# Tuning an antibody Fv against a helix-turn-helix protein

The target was a helix-turn-helix domain-containing protein from Desulfovibrionaceae.

Target sequence: MSNSLEKIGSKIRKVRTSNNLSQQRMAELAGISYKYLGEIERGQVNLSVEILLKISNALHVDPSEILAKENTEQDNLFRAKFLLSELSEQDIKRAIDLLEVLKKHS

Starting Fv, with heavy (HC) and light (LC) chains each numbered sequentially: VH: QVQLQESGPGLVKPSQTLSLTCSFSGFLFNNNDIAIGWIRQPSGKGLEWLAHIFYDDETDYNPSLKSRLTISKDTSKNQVSLKITSVTAADTAVYFCARAFLALYLLVSWGQGTLVTVSS VL: DIQMTQSTSSLSASVGDRVTITCRASQSDDIKVNWYQQKPGKAVKLLIYWNEYLLSGVPSRFSGSGSGTDYTLTISSLQQEDFATYFCQQADNVPLTFGQGTKLEIK

Modelled complex:
């Protein structure tokens, strides 16, 4: 379904950009062309299971994370990154202190 | 302190190219967490997203308009530009630029907009 | 593409009223929705992201909720400065798409 392909492509792009990978670099890691990756991320092609596996390996995620309609862990990381990006430098330091406390007790 | 300001021609004749510039300050545009985007609003109507550009020049365009749109940036001037070719009266609108955090699909900070009228 | 519909183009209300603005998505699966406030001559302001999260500096009288096809913005006790146009925006996919807007007017 084209709507499902758009959602899969959007997820691939979100995970790629969160890893600071360009389309060109990710295409190299996945062993696919730059143009084809662009089409996949826009939901313009019906990608094969083989291509899905190559992309998942390049992103170091399980294919099920790309296919899932909801990924709460990843969404929480995106939201955390946004919140940190809106903090002042002083409040970033406070946030780091809080994260270190949490890490000690996890 | 985040500020974005649009500038444009005010009046453009049909069939010409509309050029817009977004000048911004108060944040760093030095990684791909942030994108700068363009949104327009025809008078008394809704908002239509046009395009965005990331720090590494990755771009997305509204597919309904993409053949006519070009977004670019000049990082040294803290500016992002949008061009729309072959304009018609349907392109008359207030044009906004915005700072986007696209992992969340947020348009976090907007400029005040600039009116562009396409008229003979 | 996900279409967003705000079927109510304007609402009239008085200061102190509880106001609810509704947005409907074209798909039945849950999505994330952002809400924006627009006043004439001013920059558009993000109020709520991902259905329910208030942006810093936004008054607590604003809240959001929703699931499936139906999403709402609620103002618990309307203030004079809240008379504006409100837009929903789906936060799931590109192209970014908006509802048509709901103008909140003084009764």
């Amino acid at each position: 379904m084209s709507n499902s392909l758009e959602k899969i492509g959007s997820k691939i792009r979100k995970v790629r950009t969160s890893n600071n990978l360009s389309q060109q670099r990710m295409a190299e890691l996945a062993g696919i062309s730059y143009k084809y990756l662009g089409e996949i991320e826009r939901g313009q092609v019906n990608l094969s299971v083989e291509i899905l596996l190559k992309i998942s390996n390049a992103l170091h995620v399980d294919p099920s994370e790309i296919l899932a309609k909801e990924n709460t862990e990843q969404d929480n990381l995106f939201r955390a990154k946004f919140l940190l990006s809106e903090l002042s430098e002083q409040d970033i330091k406070r946030a780091i202190d809080l994260l270190e406390v949490l890490k000690k007790h996890s | 302190q985040v500020q974005l300001q649009e500038s444009g021609p005010g009046l453009v004749k049909p069939s010409q190219t509309l050029s817009l510039t977004c000048s911004f300050s108060g944040f760093l545009f030095n990684n791909n967490d942030i994108a700068i985007g363009w949104i327009r609003q025809p008078s008394g109507k809704g908002l239509e997203w046009l395009a965005h550009i990331f720090y590494d020049d990755e771009t997305d365009y509204n597919p309904s308009l993409k053949s006519r749109l070009t977004i670019s940036k000049d990082t040294s001037k803290n500016q992002v530009s949008l061009k729309i070719t072959s304009v018609t009266a349907a392109d008359t609108a207030v044009y906004f630029c915005a700072r986007a955090f696209l992992a969340l699909y947020l348009l976090v900070s907007w400029g005040q907009g600039t009116l562009v009228t396409v008229s003979s | 593409d996900i279409q967003m519909t705000q079927s109510t183009s304007s609402l009239s209300a008085s200061v102190g009223d509880r106001v609810t603005i509704t947005c409907r998505a074209s798909q039945s699966d849950d999505i994330k929705v952002n809400w924006y406030q627009q006043k004439p001559g001013k920059a558009v302001k993000l109020l709520i992201y991902w259905n329910e999260y208030l942006l810093s500096g936004v008054p607590s009288r604003f809240s959001g909720s929703g699931s499936g096809t139906d999403y709402t913005l609620t103002i618990s006790s309307l203030q004079q400065e809240d008379f504006a146009t409100y837009f929903c925006q789906q936060a799931d996919n590109v192209p970014l798409t908006f509802g048509q807007g709901t103008k909140l007017e003084i009764k």

All structures and outcomes here were predicted rather than measured, and real binding may differ.

## 1. HC Asn32→Tyr

Carrying HC Asn32→Tyr, the modelled complex appeared more stable than the starting one. In CDR-H1, the asparagine had made no lasting contact. Tyrosine lay against target Thr17, Asn20, Leu21 and Ser22 and formed a backbone hydrogen bond with Asn20. Its larger ring probably helped by covering unused surface where a target helix runs into a loop. This mutant became the incumbent, the design on which further substitutions were made.

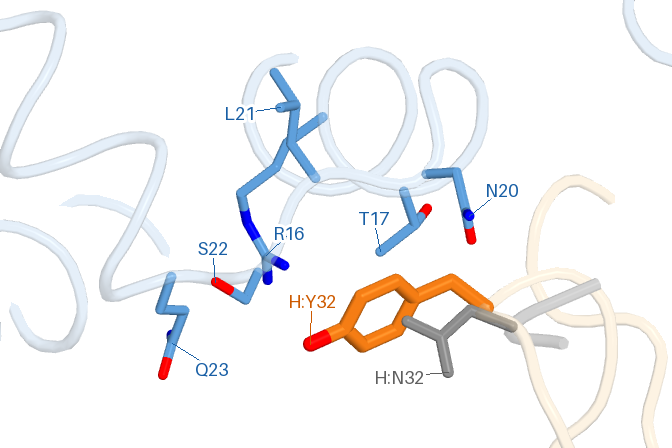
HC Asn32→Tyr beside target Thr17, Asn20, Leu21 and Ser22, with the old side chain gray, the new one orange and target residues blue. In every panel, a dashed line is a polar contact in that particular model; the discussion ignores those that don't recur across predictions.

## 2. HC Ala103→Asp/Val108→Ile

In the HC Ala103→Asp/Val108→Ile mutant, predicted recognition of the target was far poorer. These CDR-H3 residues had rested on target Phe78 and Phe82, respectively, and the mutant could not be placed reliably. Burying a carboxylate against Phe78 could be costly, but neither substitution was tested alone.

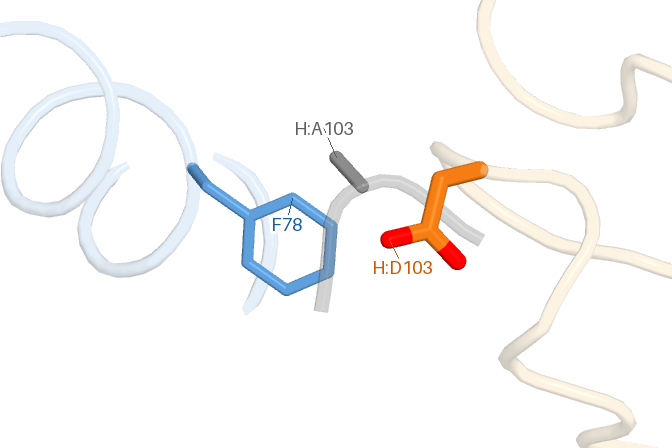
HC Ala103→Asp beside target Phe78.

## 3. HC Ala103→Pro

With HC Ala103→Pro, binding was predicted to hold. Proline met target Phe78 as alanine had, suggesting that either compact, nonpolar residue suited this spot. A tie did not displace the incumbent, so alanine stayed.

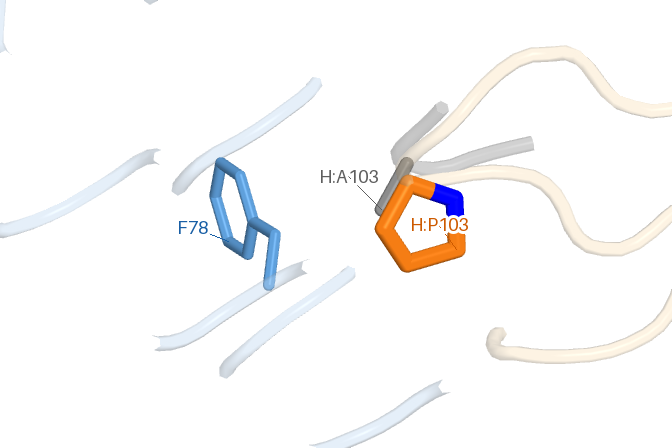
HC Ala103→Pro beside target Phe78.

## 4. HC Val108→Pro

Set against the incumbent, HC Val108→Pro was judged equivalent in predicted binding. Proline offered a similar amount of hydrocarbon and preserved valine's contact with target Phe82. It was not adopted.

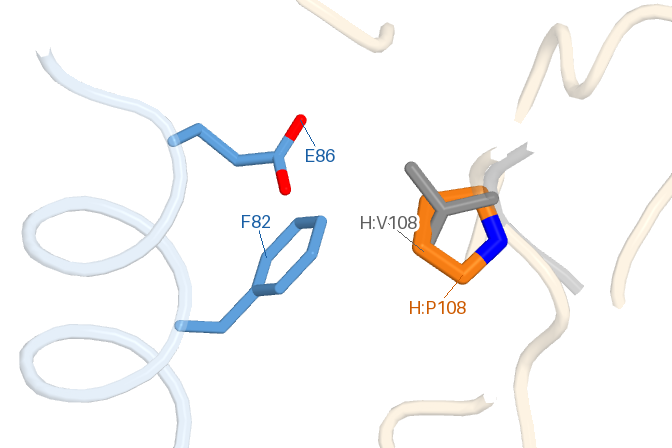
HC Val108→Pro with target Phe82 and Glu86.

## 5. HC Asp33→Ala

The Fv bearing HC Asp33→Ala was expected to engage the target about as tightly as the incumbent, which stayed. This CDR-H1 position gave up its salt bridge to target Lys81 and only grazed Thr17 and Asn20. Among other shifts, HC Asp56 gained contact with target Ser22 and a hydrogen bond to the Gln23 backbone. Either the salt bridge was worth little or the new contacts offset its loss.

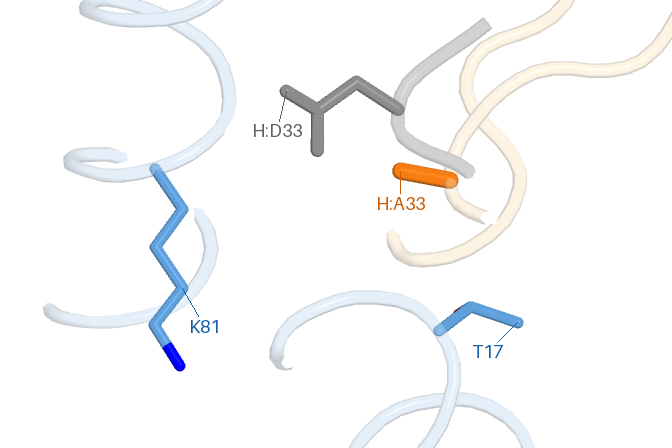
HC Asp33→Ala with target Thr17 and Lys81.

## 6. HC Phe101→Met/LC Asn93→Thr

For HC Phe101→Met/LC Asn93→Thr, computed affinity roughly matched the incumbent's. In CDR-H3, methionine held on to target Phe82 but lost Lys81. In CDR-L3, threonine settled against target Glu6 and Lys7, which asparagine had only brushed. Gains and losses may have cancelled, and neither substitution was kept.

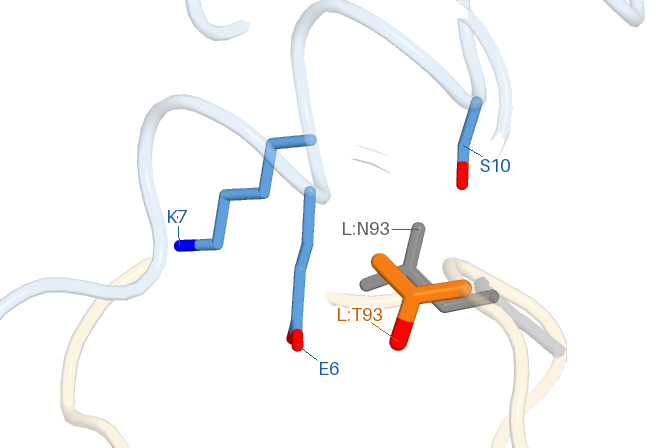
LC Asn93→Thr with target Glu6, Lys7 and Ser10.

## 7. HC Asp33→Tyr/LC Tyr49→Pro

With HC Asp33→Tyr/LC Tyr49→Pro, the modelled complex appeared far less stable than the incumbent's, and no trustworthy binding mode emerged. LC Tyr49, a framework residue, had hydrogen-bonded to target Arg79 and lain against Arg79 and Phe82, a role proline could hardly fill. The HC Asp33 salt bridge had already seemed dispensable, but a bulky tyrosine there might also have hurt.

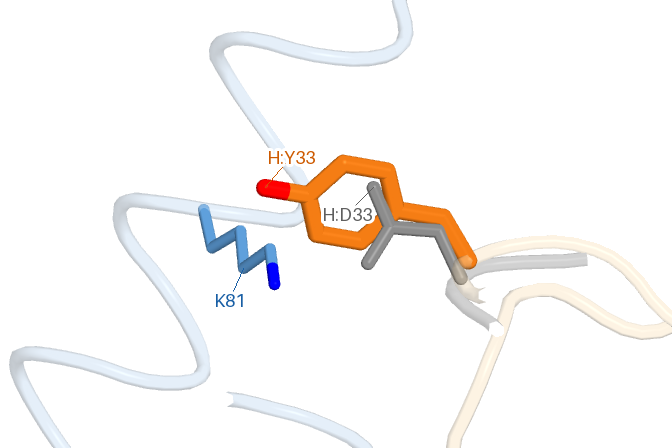
HC Asp33→Tyr near target Lys81, with the mutant laid onto the incumbent's pose.

## 8. HC Phe54→Tyr/LC Asp92→Tyr

In the HC Phe54→Tyr/LC Asp92→Tyr mutant, predicted recognition was intact but no better, so the incumbent remained. HC position 54, in CDR-H2, stayed at the fringe near target Thr17. LC position 92, in CDR-L3, traded a backbone hydrogen bond to target Ser10 for packing against Lys7. HC Glu58 also lost its salt bridge to target Arg13, with no evident net cost.

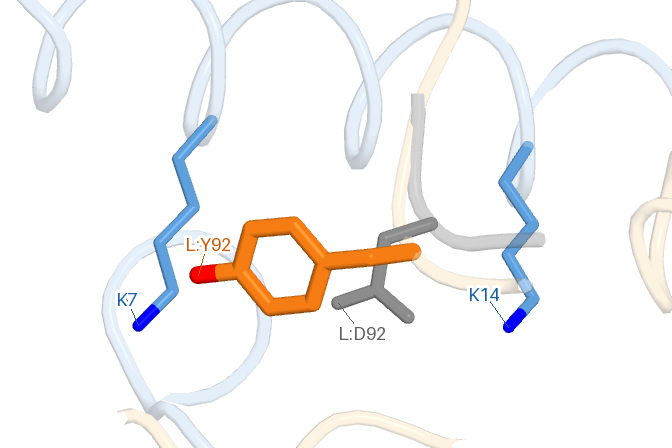
LC Asp92→Tyr with target Lys7 and Lys14.

## 9. HC Phe101→Met/LC Leu55→Ile

After HC Phe101→Met/LC Leu55→Ile, predicted binding held steady. Methionine again kept target Phe82 and let go of Lys81, while isoleucine in CDR-L2 took over leucine's contact with Phe82. That ring seemed to accept hydrophobic neighbours of several shapes. The pair was not carried forward.

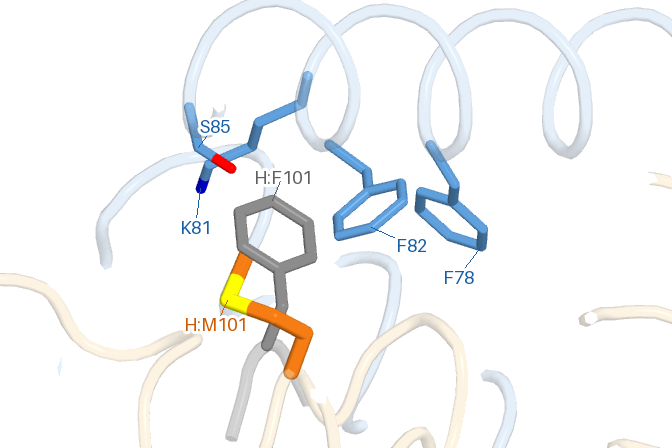
HC Phe101→Met with target Phe78, Lys81, Phe82 and Ser85.

## 10. HC Glu58→His/Thr59→Asp

Compared with the incumbent, HC Glu58→His/Thr59→Asp was judged far worse in predicted binding. In CDR-H2, Glu58 had formed salt bridges with target Arg13 and Arg16. Histidine kept the contact with target Gln23 and reached Tyr34, but paired with neither arginine, and HC Asp59 found no steady partner. Lost charge pairing was a plausible cause, although the two substitutions were not separated.

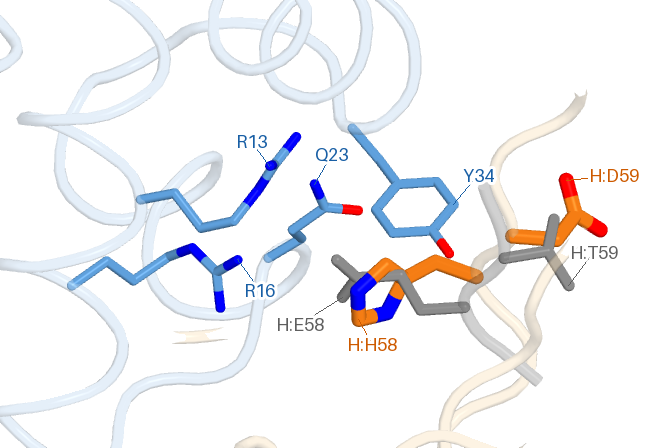
HC Glu58→His/Thr59→Asp with target Arg13, Arg16, Gln23 and Tyr34.

## 11. LC Tyr49→Phe

The Fv bearing LC Tyr49→Phe was predicted to engage the target far less tightly than the incumbent, and its position on the target became uncertain. Phenylalanine retains the ring that had met target Arg79 and Phe82 and lacks only the hydroxyl. That pointed to the hydrogen bond with Arg79 as an important anchor.

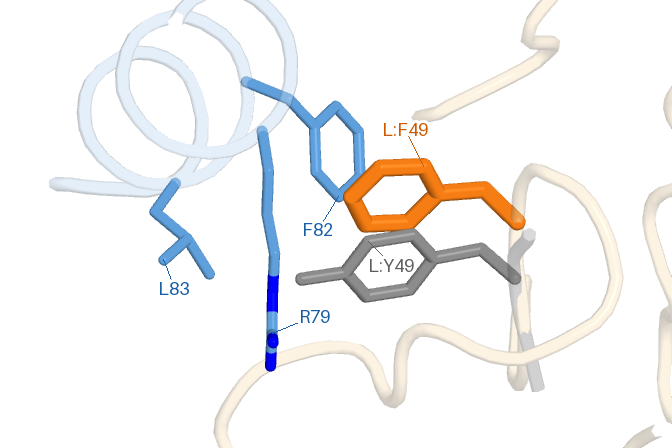
LC Tyr49→Phe with target Arg79, Phe82 and Leu83.

## 12. HC Asp56→Gln/Glu58→Gln

With HC Asp56→Gln/Glu58→Gln, computed affinity fell far below the incumbent's. Gln56 lost a faint contact with target Ser22, and Gln58 lay against that serine instead of pairing with Arg13 and Arg16. The Fv shifted, and HC Tyr32 came away from target Thr17, Leu21 and Ser22. Since glutamine is close to glutamate in size, this loop's negative charge may have helped hold the binder in register.

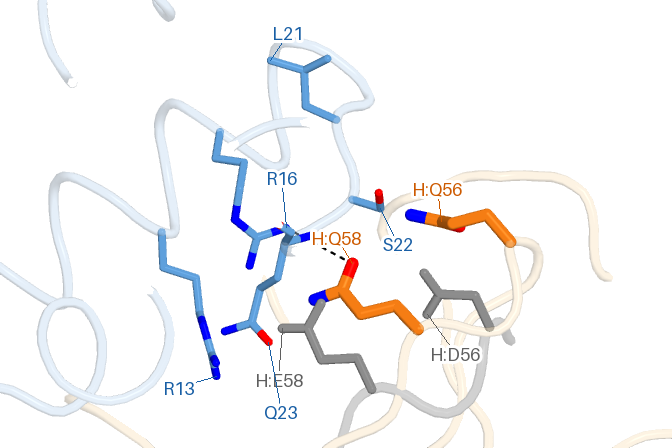
HC Asp56→Gln/Glu58→Gln with target Arg13, Arg16, Leu21, Ser22 and Gln23.

## 13. HC Glu58→Leu/Asp60→Glu

Carrying HC Glu58→Leu/Asp60→Glu, the predicted complex appeared less stable than the incumbent's. Leucine still touched target Gln23 but could not form salt bridges, while HC Glu60 preserved aspartate's bridge to target Arg13. The lost pairing with Arg16 was a likely culprit, though position 58 again did not change alone.

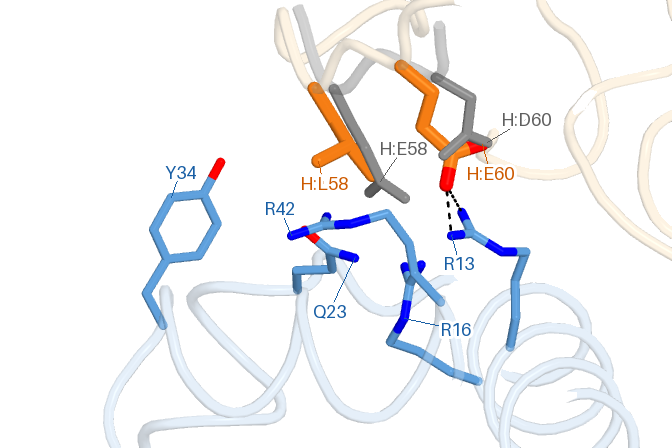
HC Glu58→Leu/Asp60→Glu with target Arg13, Arg16, Gln23, Tyr34 and Arg42.

## 14. HC Leu106→Met

In the HC Leu106→Met mutant, modelled recognition was essentially unchanged. Methionine sat against target Phe82 just as the CDR-H3 leucine had, another sign that similar hydrophobic side chains could serve there. The incumbent kept its leucine.

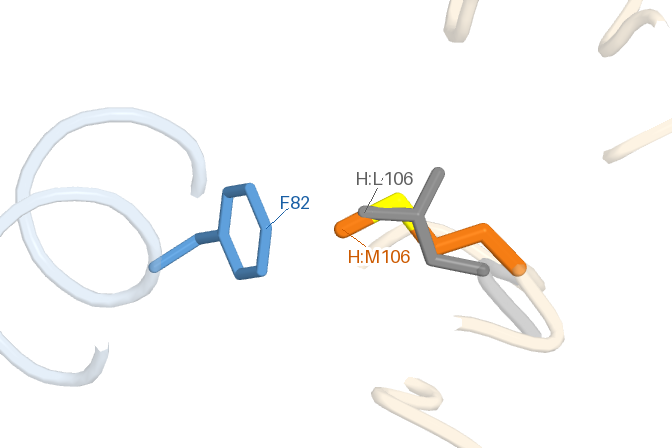
HC Leu106→Met beside target Phe82.

## 15. HC Tyr105→Glu/LC Tyr49→Val

With HC Tyr105→Glu/LC Tyr49→Val, binding was predicted to worsen sharply, leaving no dependable structure to inspect. HC Tyr105, in CDR-H3, had hydrogen-bonded to target Ser10 and leaned on Lys14. Valine at LC position 49 offered target Arg79 neither ring nor hydroxyl. Given mutant 11, that loss may have been enough, so the glutamate's own effect remained unknown.

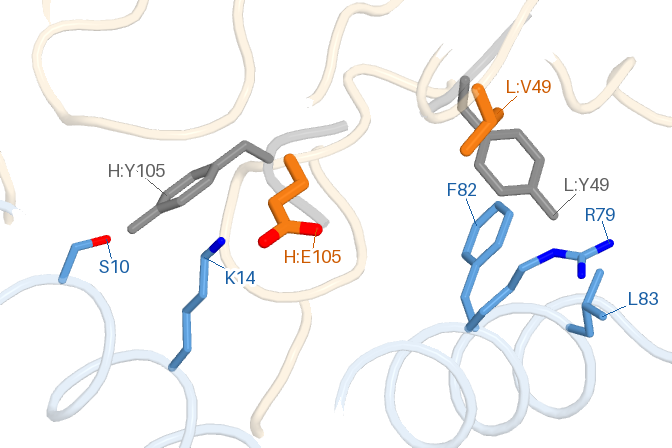
HC Tyr105→Glu/LC Tyr49→Val laid onto the incumbent's pose, with target Ser10, Lys14, Arg79 and Phe82.

## 16. HC Leu102→Ile/LC Val94→Leu

Weighed against the incumbent, HC Leu102→Ile/LC Val94→Leu was judged better in predicted binding. Neither original residue had made steady contact. Now the CDR-H3 isoleucine grazed target Thr17, and the CDR-L3 leucine just reached Arg13. LC Ala91 gained a backbone hydrogen bond to target Lys14, while HC Tyr105 lost its bond to Ser10. The loops may have settled more favourably, but these contacts did not clearly explain the gain. Both substitutions entered the new incumbent.

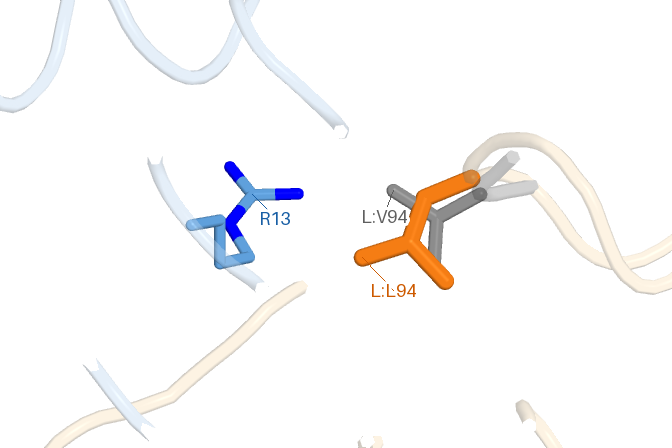
LC Val94→Leu beside target Arg13.

## 17. LC Tyr49→Gln

Bearing LC Tyr49→Gln, the Fv was expected to hold the target far less tightly than the new incumbent, and no convincing arrangement was found. Glutamine can form hydrogen bonds but lacks tyrosine's ring and reach. Together with mutant 11, this suggested that the site at target Arg79 and Phe82 needed a polar group presented on an aromatic ring.

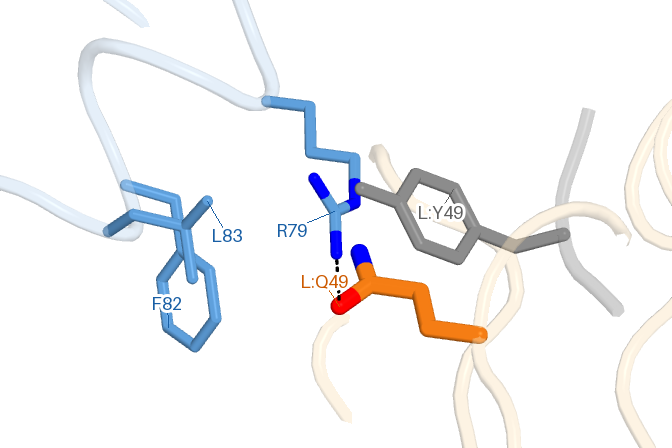
LC Tyr49→Gln with target Arg79, Phe82 and Leu83.

## What the predictions favoured

The best design was mutant 16, which carried HC Asn32→Tyr/HC Leu102→Ile/LC Val94→Leu. Its predicted binding was far better than the starting Fv's, and its interface was modelled with moderate confidence.

Final sequence: VH: QVQLQESGPGLVKPSQTLSLTCSFSGFLFNNYDIAIGWIRQPSGKGLEWLAHIFYDDETDYNPSLKSRLTISKDTSKNQVSLKITSVTAADTAVYFCARAFIALYLLVSWGQGTLVTVSS VL: DIQMTQSTSSLSASVGDRVTITCRASQSDDIKVNWYQQKPGKAVKLLIYWNEYLLSGVPSRFSGSGSGTDYTLTISSLQQEDFATYFCQQADNLPLTFGQGTKLEIK

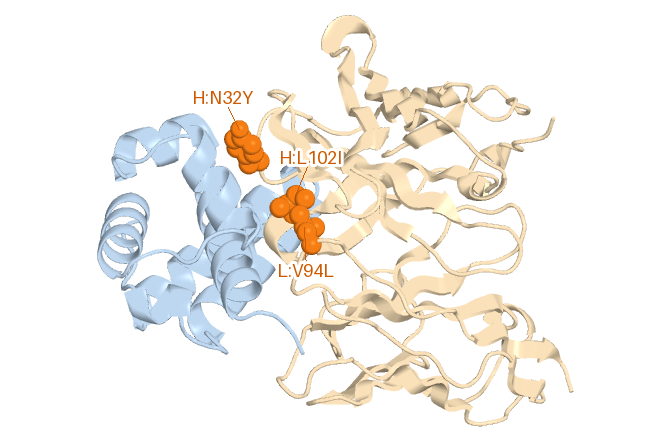
The final complex, with the target pale blue, the binder pale orange and the side chains that differ from the start as orange spheres.

The predictions favoured tyrosine at LC position 49, against target Arg79 and Phe82, and at HC position 32, over target Thr17 and the Asn20 to Ser22 loop. They also appeared to favour an acidic CDR-H2, with HC Glu58 facing target Arg16 and HC Asp60 facing Arg13, although that evidence came from paired substitutions. HC Ile102 and LC Leu94 helped as a pair at the edge of the interface.

Around target Phe78 and Phe82, the modelled interface used nonpolar side chains at HC positions 101, 103, 104, 106 and 108 and LC position 55. Several hydrophobic swaps there were tolerated without gain, and the salt bridge from HC Asp33 could be spared.

By these predictions, a designer should avoid replacing LC Tyr49, even with phenylalanine, avoid stripping the charge from HC Glu58, and probably keep charged side chains away from target Phe78.